The target is Activator of Hsp90 ATPase homologue 1/2-like C-terminal domain-containing protein.

Target sequence: MNTADFTTTILVSQSPEEVFNAVTNVRGWWSEEIEGNTAAQNDQFDYHYEDVHRCKIELIEVIPNQKVVWLVKENYFNFTEDKTEWTGTKPTFEITAKDGKTELRFTHFGLTSEYECFEICRGAWTNYIQNSLKKLIETGKGEPNATGKPQTENEKRLSKS

Starting binder: QSERERETREILEDFVRKEREEGLSAEERREFFQSQFPDIPPDSPRFNMLRFIFNNMANAKASGNEEGAEAFFQLFLRALQ

Computed backbone of the complex, before any changes:
């Protein structure tokens, strides 16, 4: 039985600096409604997805162009019996130059198949990292969770596609 | 079984179309889901879980991530049973 932490990796042609800048631009790939600061060590931010998921994250380690470690300070899922899942876990971004390309390895230390949310959470992380963040790195435009109504924001996103 | 799968796929496609054409608020997405699955008690953990899976499935499909959308779709069908 494998209880390893969730991990996924992307390989891009952009520089480590470009990857790092995208990772710390969390509003560009995870959610437009992030509140707080997302780029420097000791920054803290709040994430929410409707009434389903809320969390507070602190950036506890930032090594420019190489590594970003988040600490989940608080977490709430409205569908789990254990409301403290994710708390104390560490979504971690590691950036490595590799044969003329850049590898980004995302590992959510502590997120294992023992968690109630695991299948949903690994699917969501896979989509955000493999699709949204990769698009942000490669094209300058990701697919973060949209700001709730206004219609205008959705129309702008749809017309750019 | 196959009918449930077909019906669920139609609901997903309608939702993605509405989101694209109108842009939906969080409350409107919730109301859409509730209208399509009225036998699931609102605000129950099951309702919340299924809605979360459904929304992730729809987001993946809207962004062109067909592989991710299908993975969420299969998870949704399993959880719906």
């Amino acid at each position: 039985m494998n209880t390893a932490d969730f991990t996924t990796t992307i390989l891009v042609s952009q520089s480590p600096e470009e990857v790092f800048n995208a990772v710390t631009n969390v509003r560009g790939w995870w959610s437009e409604e992030i509140e707080g600061n997302t780029a420097a060590q000791n920054d803290q931010f709040d994430y929410h997805y409707e009434d389903v998921h809320r969390c507070k994250i602190e950036l506890i380690e930032v090594i420019p162009n190489q590594k970003v470690v988040w600490l989940v300070k608080e977490n709430y899922f409205n569908f789990t019996e254990d409301k403290t899942e994710w708390t104390g876990t560490k979504p971690t971004f590691e950036i490595t130059a590799k044969d003329g390309k850049t590898e980004l390895r995302f590992t959510h230390f502590g997120l294992t198949s023992e968690y109630e949310c695991f299948e949903i959470c690994r699917g969501a992380w896979t989509n955000y990292i493999q699709n949204s963040l990769k698009k942000l790195i490669e094209t300058g435009k990701g697919e973060p969770n949209a700001t709730g109504k206004p219609q205008t924001e959705n129309e702008k996103r749809l017309s750019k596609s | 079984q196959s009918e449930r799968e077909r019906e669920t796929r139609e609901i997903l496609e309608d939702f993605v179309r509405k989101e694209r054409e109108e842009g939906l608020s969080a409350e409107e997405r919730r109301e859409f889901f509730q209208s399509q699955f009225p036998d699931i008690p609102p605000d129950s953990p099951r309702f919340n879980m299924l809605r979360f899976i459904f929304n992730n499935m729809a987001n993946a499909k809207a962004s062109g991530n067909e592989e991710g959308a299908e993975a969420f779709f299969q998870l949704f069908l399993r959880a719906l049973q």

All structures and binding effects described here, however plausible, are computed rather than measured.

The first replacement is R29N, in the binder's second helix, where arginine forms a salt bridge with target E50. The mutant should bind less avidly than the starting design. N29 finds no lasting partner, and binder A26 also leaves E50. The lost charge pair probably outweighs new hydrogen bonds from binder N55 and N59 to target Y49.

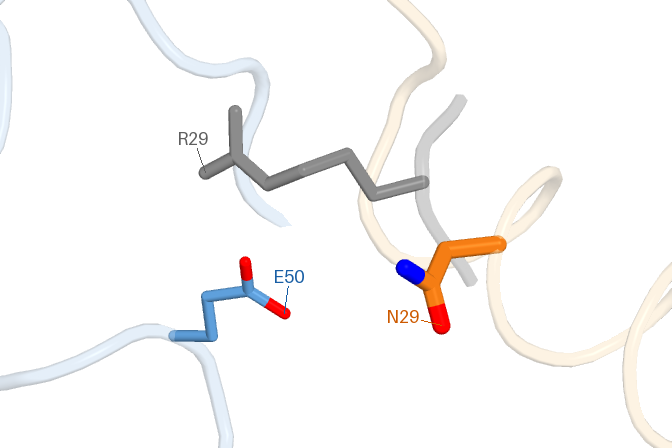
R29N, with the old side chain in gray, the new one in orange and target E50 in blue. Throughout, dashed lines are the polar contacts of just the one model drawn; the text follows the consensus of the predictions, so the two can differ.

N48Y changes a third-helix asparagine that lies against target N78 and F79 and hydrogen-bonds to the N78 backbone. In this model, it appears to leave the binder no better or worse at binding. Tyrosine touches both residues and also hydrogen-bonds to N78, so it seems to do much the same job. N48 stays.

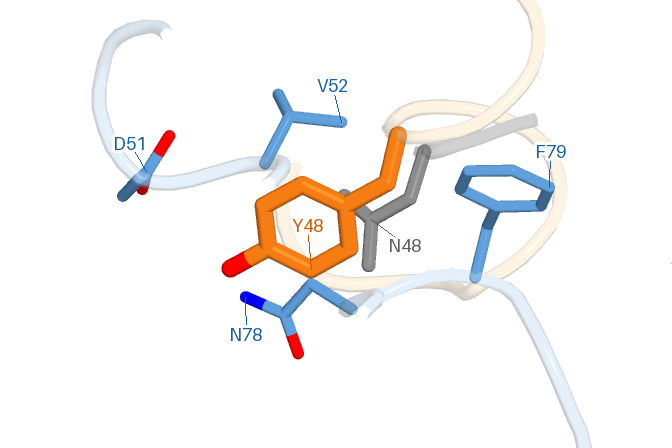
N48Y beside target N78 and F79.

F52T, also in the third helix, replaces a ring nestled among target Y49, V52, F79 and I120. Predicted affinity would seem to be lower. Threonine keeps the other partners but loses Y49, and is probably too small to fill this hydrophobic patch.

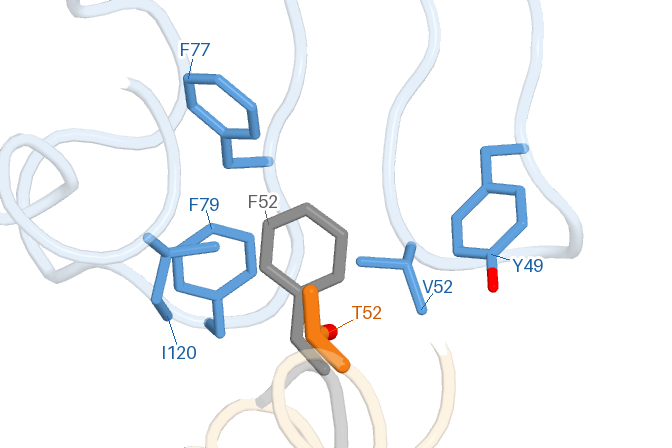
F52T among target Y49, V52, F79 and I120.

In the fourth helix, F72V replaces a ring resting on I120, G123 and A124 of a target helix. This mutant should bind far less avidly than the best design so far. Valine makes no sustained contact, the binder shifts, and its N48 loses contacts with target N78 and F79. The small glycine and alanine likely leave a hollow that only a large side chain can reach into.

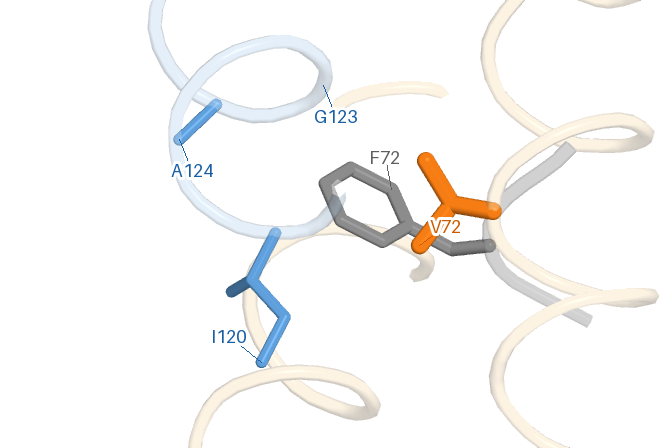
F72V opposite target I120, G123 and A124.

N48S returns to the asparagine against target N78 and F79. In this model, it appears to leave the binder worse at binding. Serine hydrogen-bonds to N78 but misses F79, and the binder settles differently. Since asparagine and tyrosine both reach F79, that contact may be what matters.

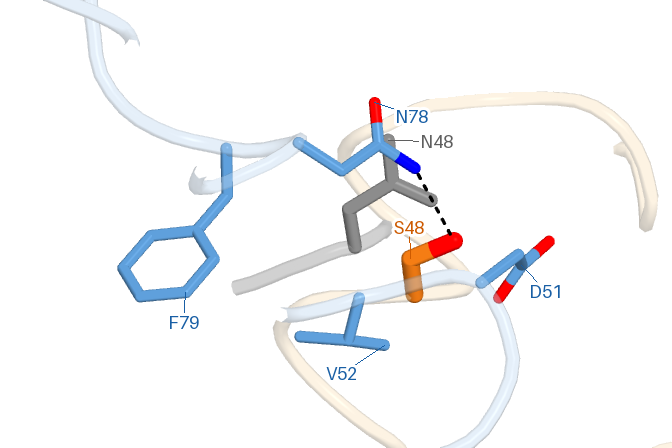
N48S beside target N78 and F79.

L75K replaces a fourth-helix leucine lying against target E119 and I120. It would seem to leave predicted affinity much lower, and the binder can no longer be placed reliably. Although E119 offers an opposite charge, the cost of burying lysine beside I120 probably dominates.

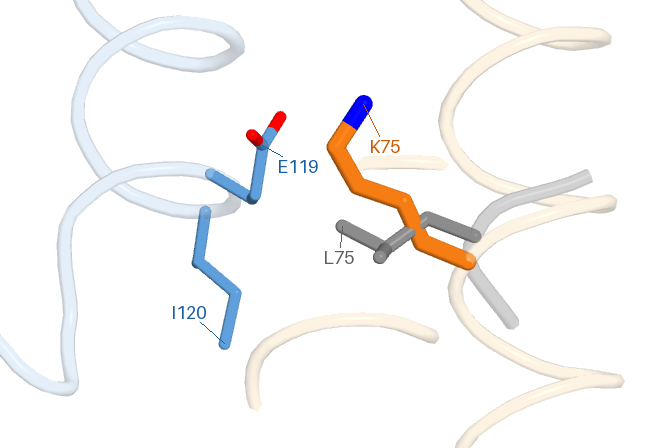
L75K next to target E119 and I120.

E19P alters a first-helix glutamate with no regular target partner. The mutant should bind less avidly than the best design so far. Proline has no partner either. Binder S63 loses its hydrogen bond to target N131, while binder F52 and N59 gain contacts. These mixed changes explain little, but proline may distort the helix.

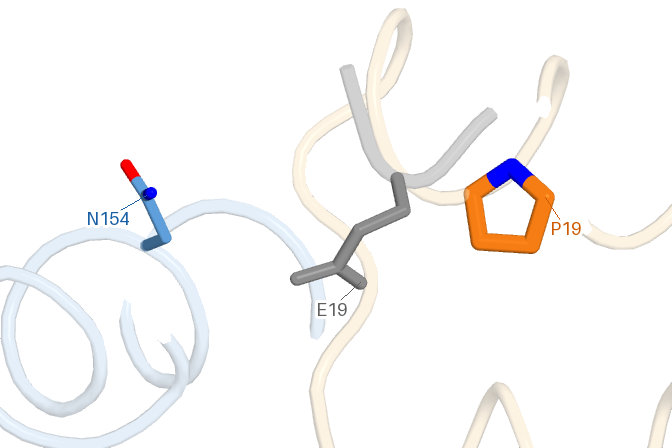
E19P shown with target N154.

R20Y changes the neighboring arginine, likewise without a stable target contact. In this model, binding appears worse. Tyrosine engages nothing new, and the contacts do not explain the result.

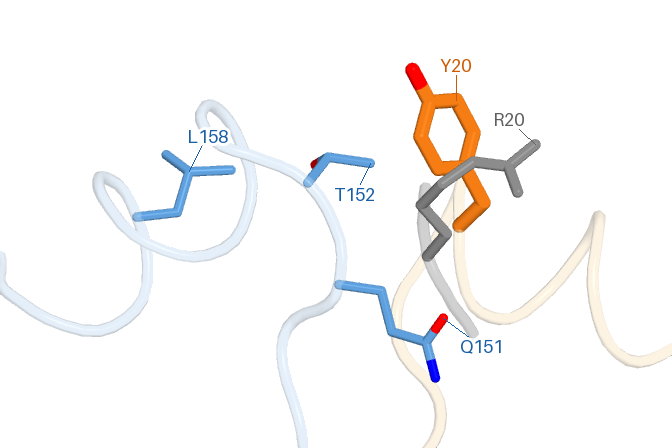
R20Y shown with target Q151, T152 and L158.

R29P revisits the arginine paired with target E50. Predicted affinity would seem to fall sharply, and no trustworthy bound arrangement emerges. Like asparagine, proline removes the charge, but it also lacks the backbone NH that a helix uses, which may explain the larger loss.

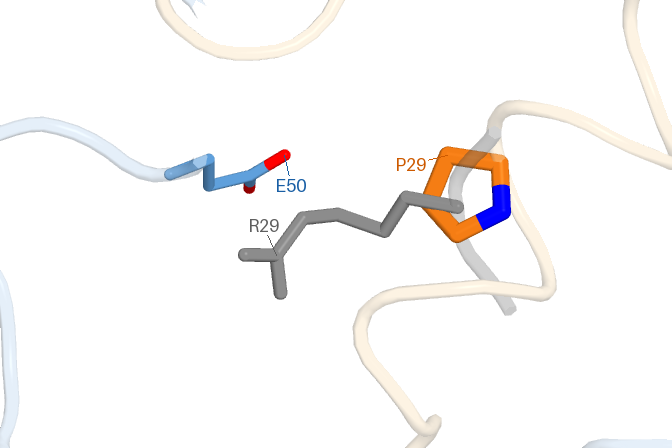
R29P near target E50.

F72E again replaces the ring on target I120, G123 and A124. This mutant should bind far less avidly than the best design so far, and its placement on the target is uncertain. A carboxylate is probably ill suited to this nonpolar surface. Together with F72V, it suggests that both bulk and hydrophobicity count here.

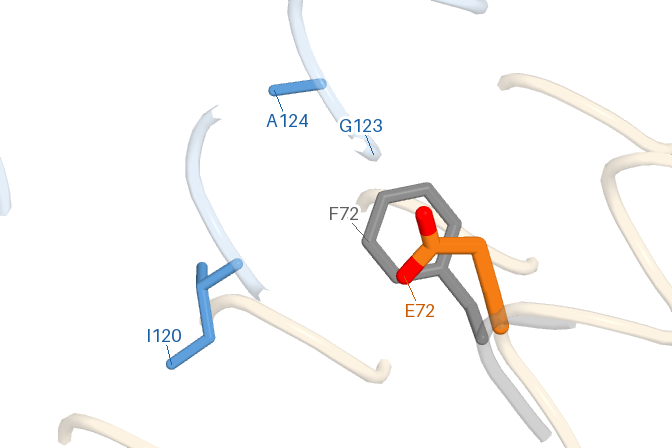
F72E opposite target I120, G123 and A124.

P45L changes a third-helix proline that only grazes target F79. In this model, it appears to leave the binder better at binding. Leucine lies along target F79, T80 and E81, probably burying more of that loop than the compact proline can. This mutant becomes the best design so far.

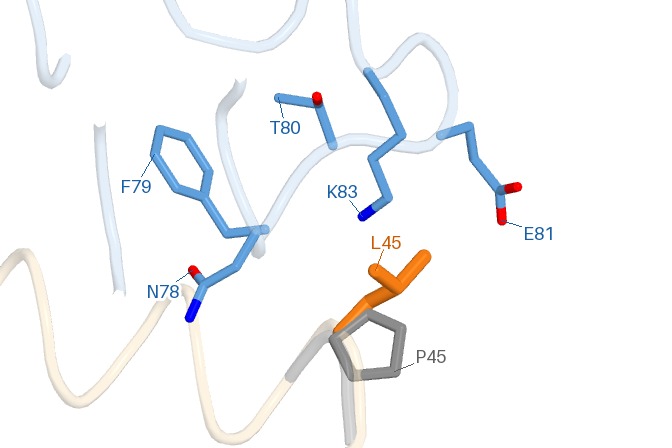
P45L alongside target F79, T80 and E81.

On that background, L24G removes a binder loop side chain that brushes target K149. It would seem to leave predicted affinity lower. Glycine has no lasting contact, but so little is lost that added loop flexibility or poorer packing within the binder may be the cause.

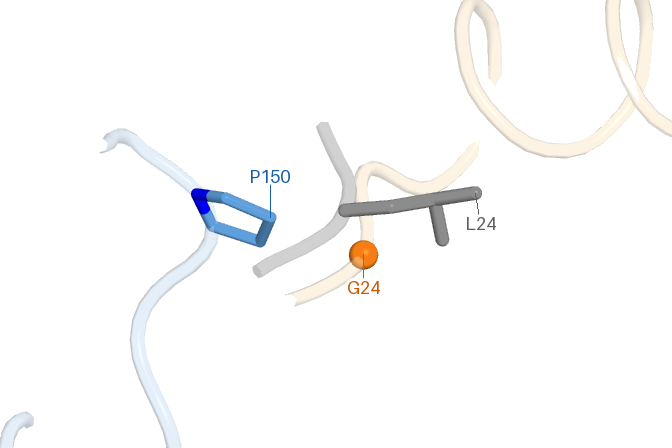
L24G shown with target P150.

R51Y replaces a third-helix arginine that forms salt bridges with target E50 and D51. The mutant should bind more avidly than the best design so far. Tyrosine hydrogen-bonds to E50 and presses against both E50 and target V52. This blend of polar and nonpolar contact apparently outweighs the lost salt bridges and a lost hydrogen bond from binder N55 to target Y49. R51Y is carried forward with P45L.

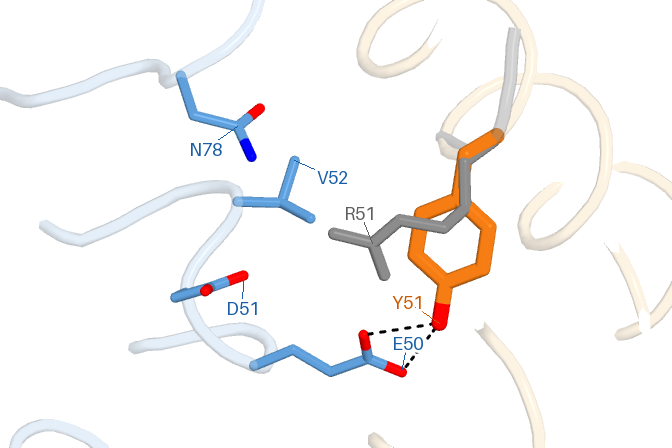
R51Y beside target E50, D51 and V52.

One helical turn along, N55L replaces an asparagine resting against target Y49. In this model, binding appears to improve. Leucine contacts both Y49 and target E50, and binder F72 picks up contact with target I120, although binder S63 loses its hydrogen bond to target N131. A nonpolar side chain probably suits the Y49 ring better than an amide does. N55L joins the retained replacements.

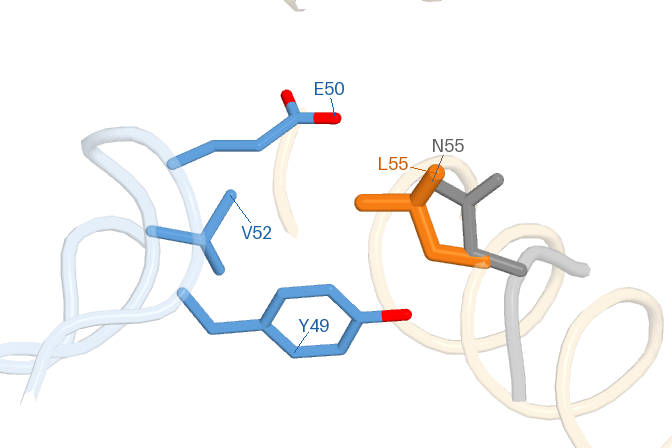
N55L beside target Y49, E50 and V52.

M49R changes a third-helix methionine that touches target F79. Predicted affinity would seem to stay about where it was. Arginine keeps that contact and adds a hydrogen bond to the backbone of target E116, a gain perhaps offset by partly removing its charge from water. M49 stays.

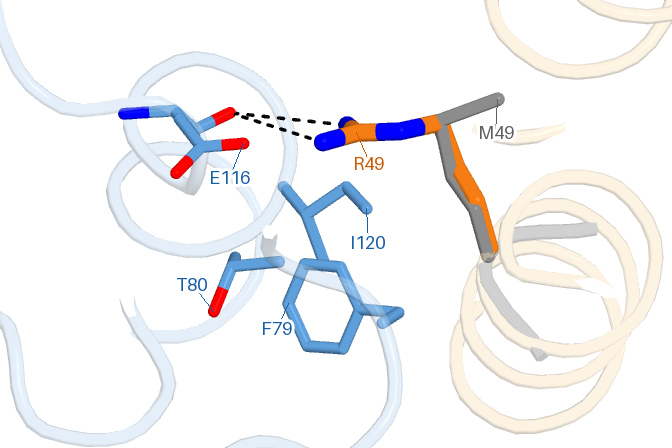
M49R near target F79 and E116.

A60L enlarges a third-helix alanine in marginal contact with target N127. The mutant should bind less avidly than the best design so far. Leucine does rest on N127, but binder L55 leaves target E50, and binder S63 loses target K135 and E143. The extra bulk may wedge neighboring surfaces apart.

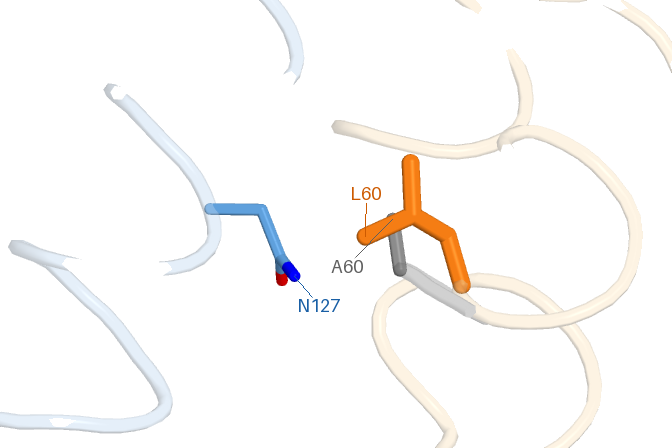
A60L next to target N127.

The best design overall carries P45L, R51Y and N55L, and is predicted to bind far better than the starting design.

Final binder: QSERERETREILEDFVRKEREEGLSAEERREFFQSQFPDIPPDSLRFNMLYFIFLNMANAKASGNEEGAEAFFQLFLRALQ

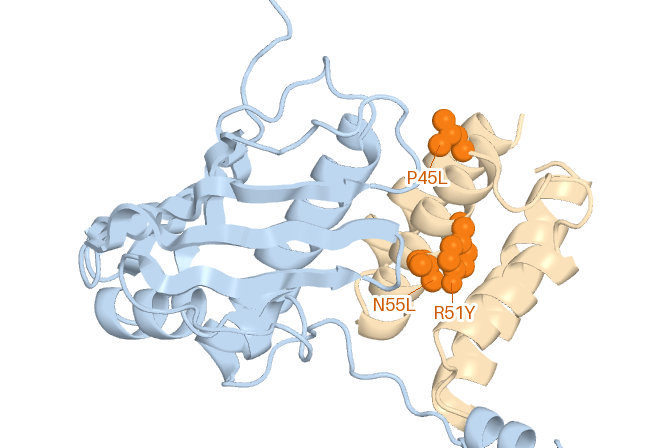
The final complex, with the target in pale blue, the binder in pale orange and the side chains that differ from the start as orange spheres.

For this target, the predictions favor a hydrophobic center on the binder's third and fourth helices. A large ring at binder position 52 spans target Y49, V52, F79 and I120, another at 72 covers target I120, G123 and A124, and leucine at 75 lies on target E119 and I120. Around this center, they favor leucine at binder position 45 against the target's F79 loop, leucine at 55 against target Y49, and tyrosine at 51 against target E50 and V52.

Binder position 29 does best with the arginine that pairs with target E50, position 48 with a side chain that hydrogen-bonds to target N78 while reaching F79, and position 49 accepts methionine or arginine. The predictions argue against shrinking the binder's central rings, placing charge at 72 or 75, or adding bulk at 60. They also disfavor helical prolines at 19 and 29, tyrosine at 20 and glycine at 24, so even positions with little target contact cannot be assumed free to change.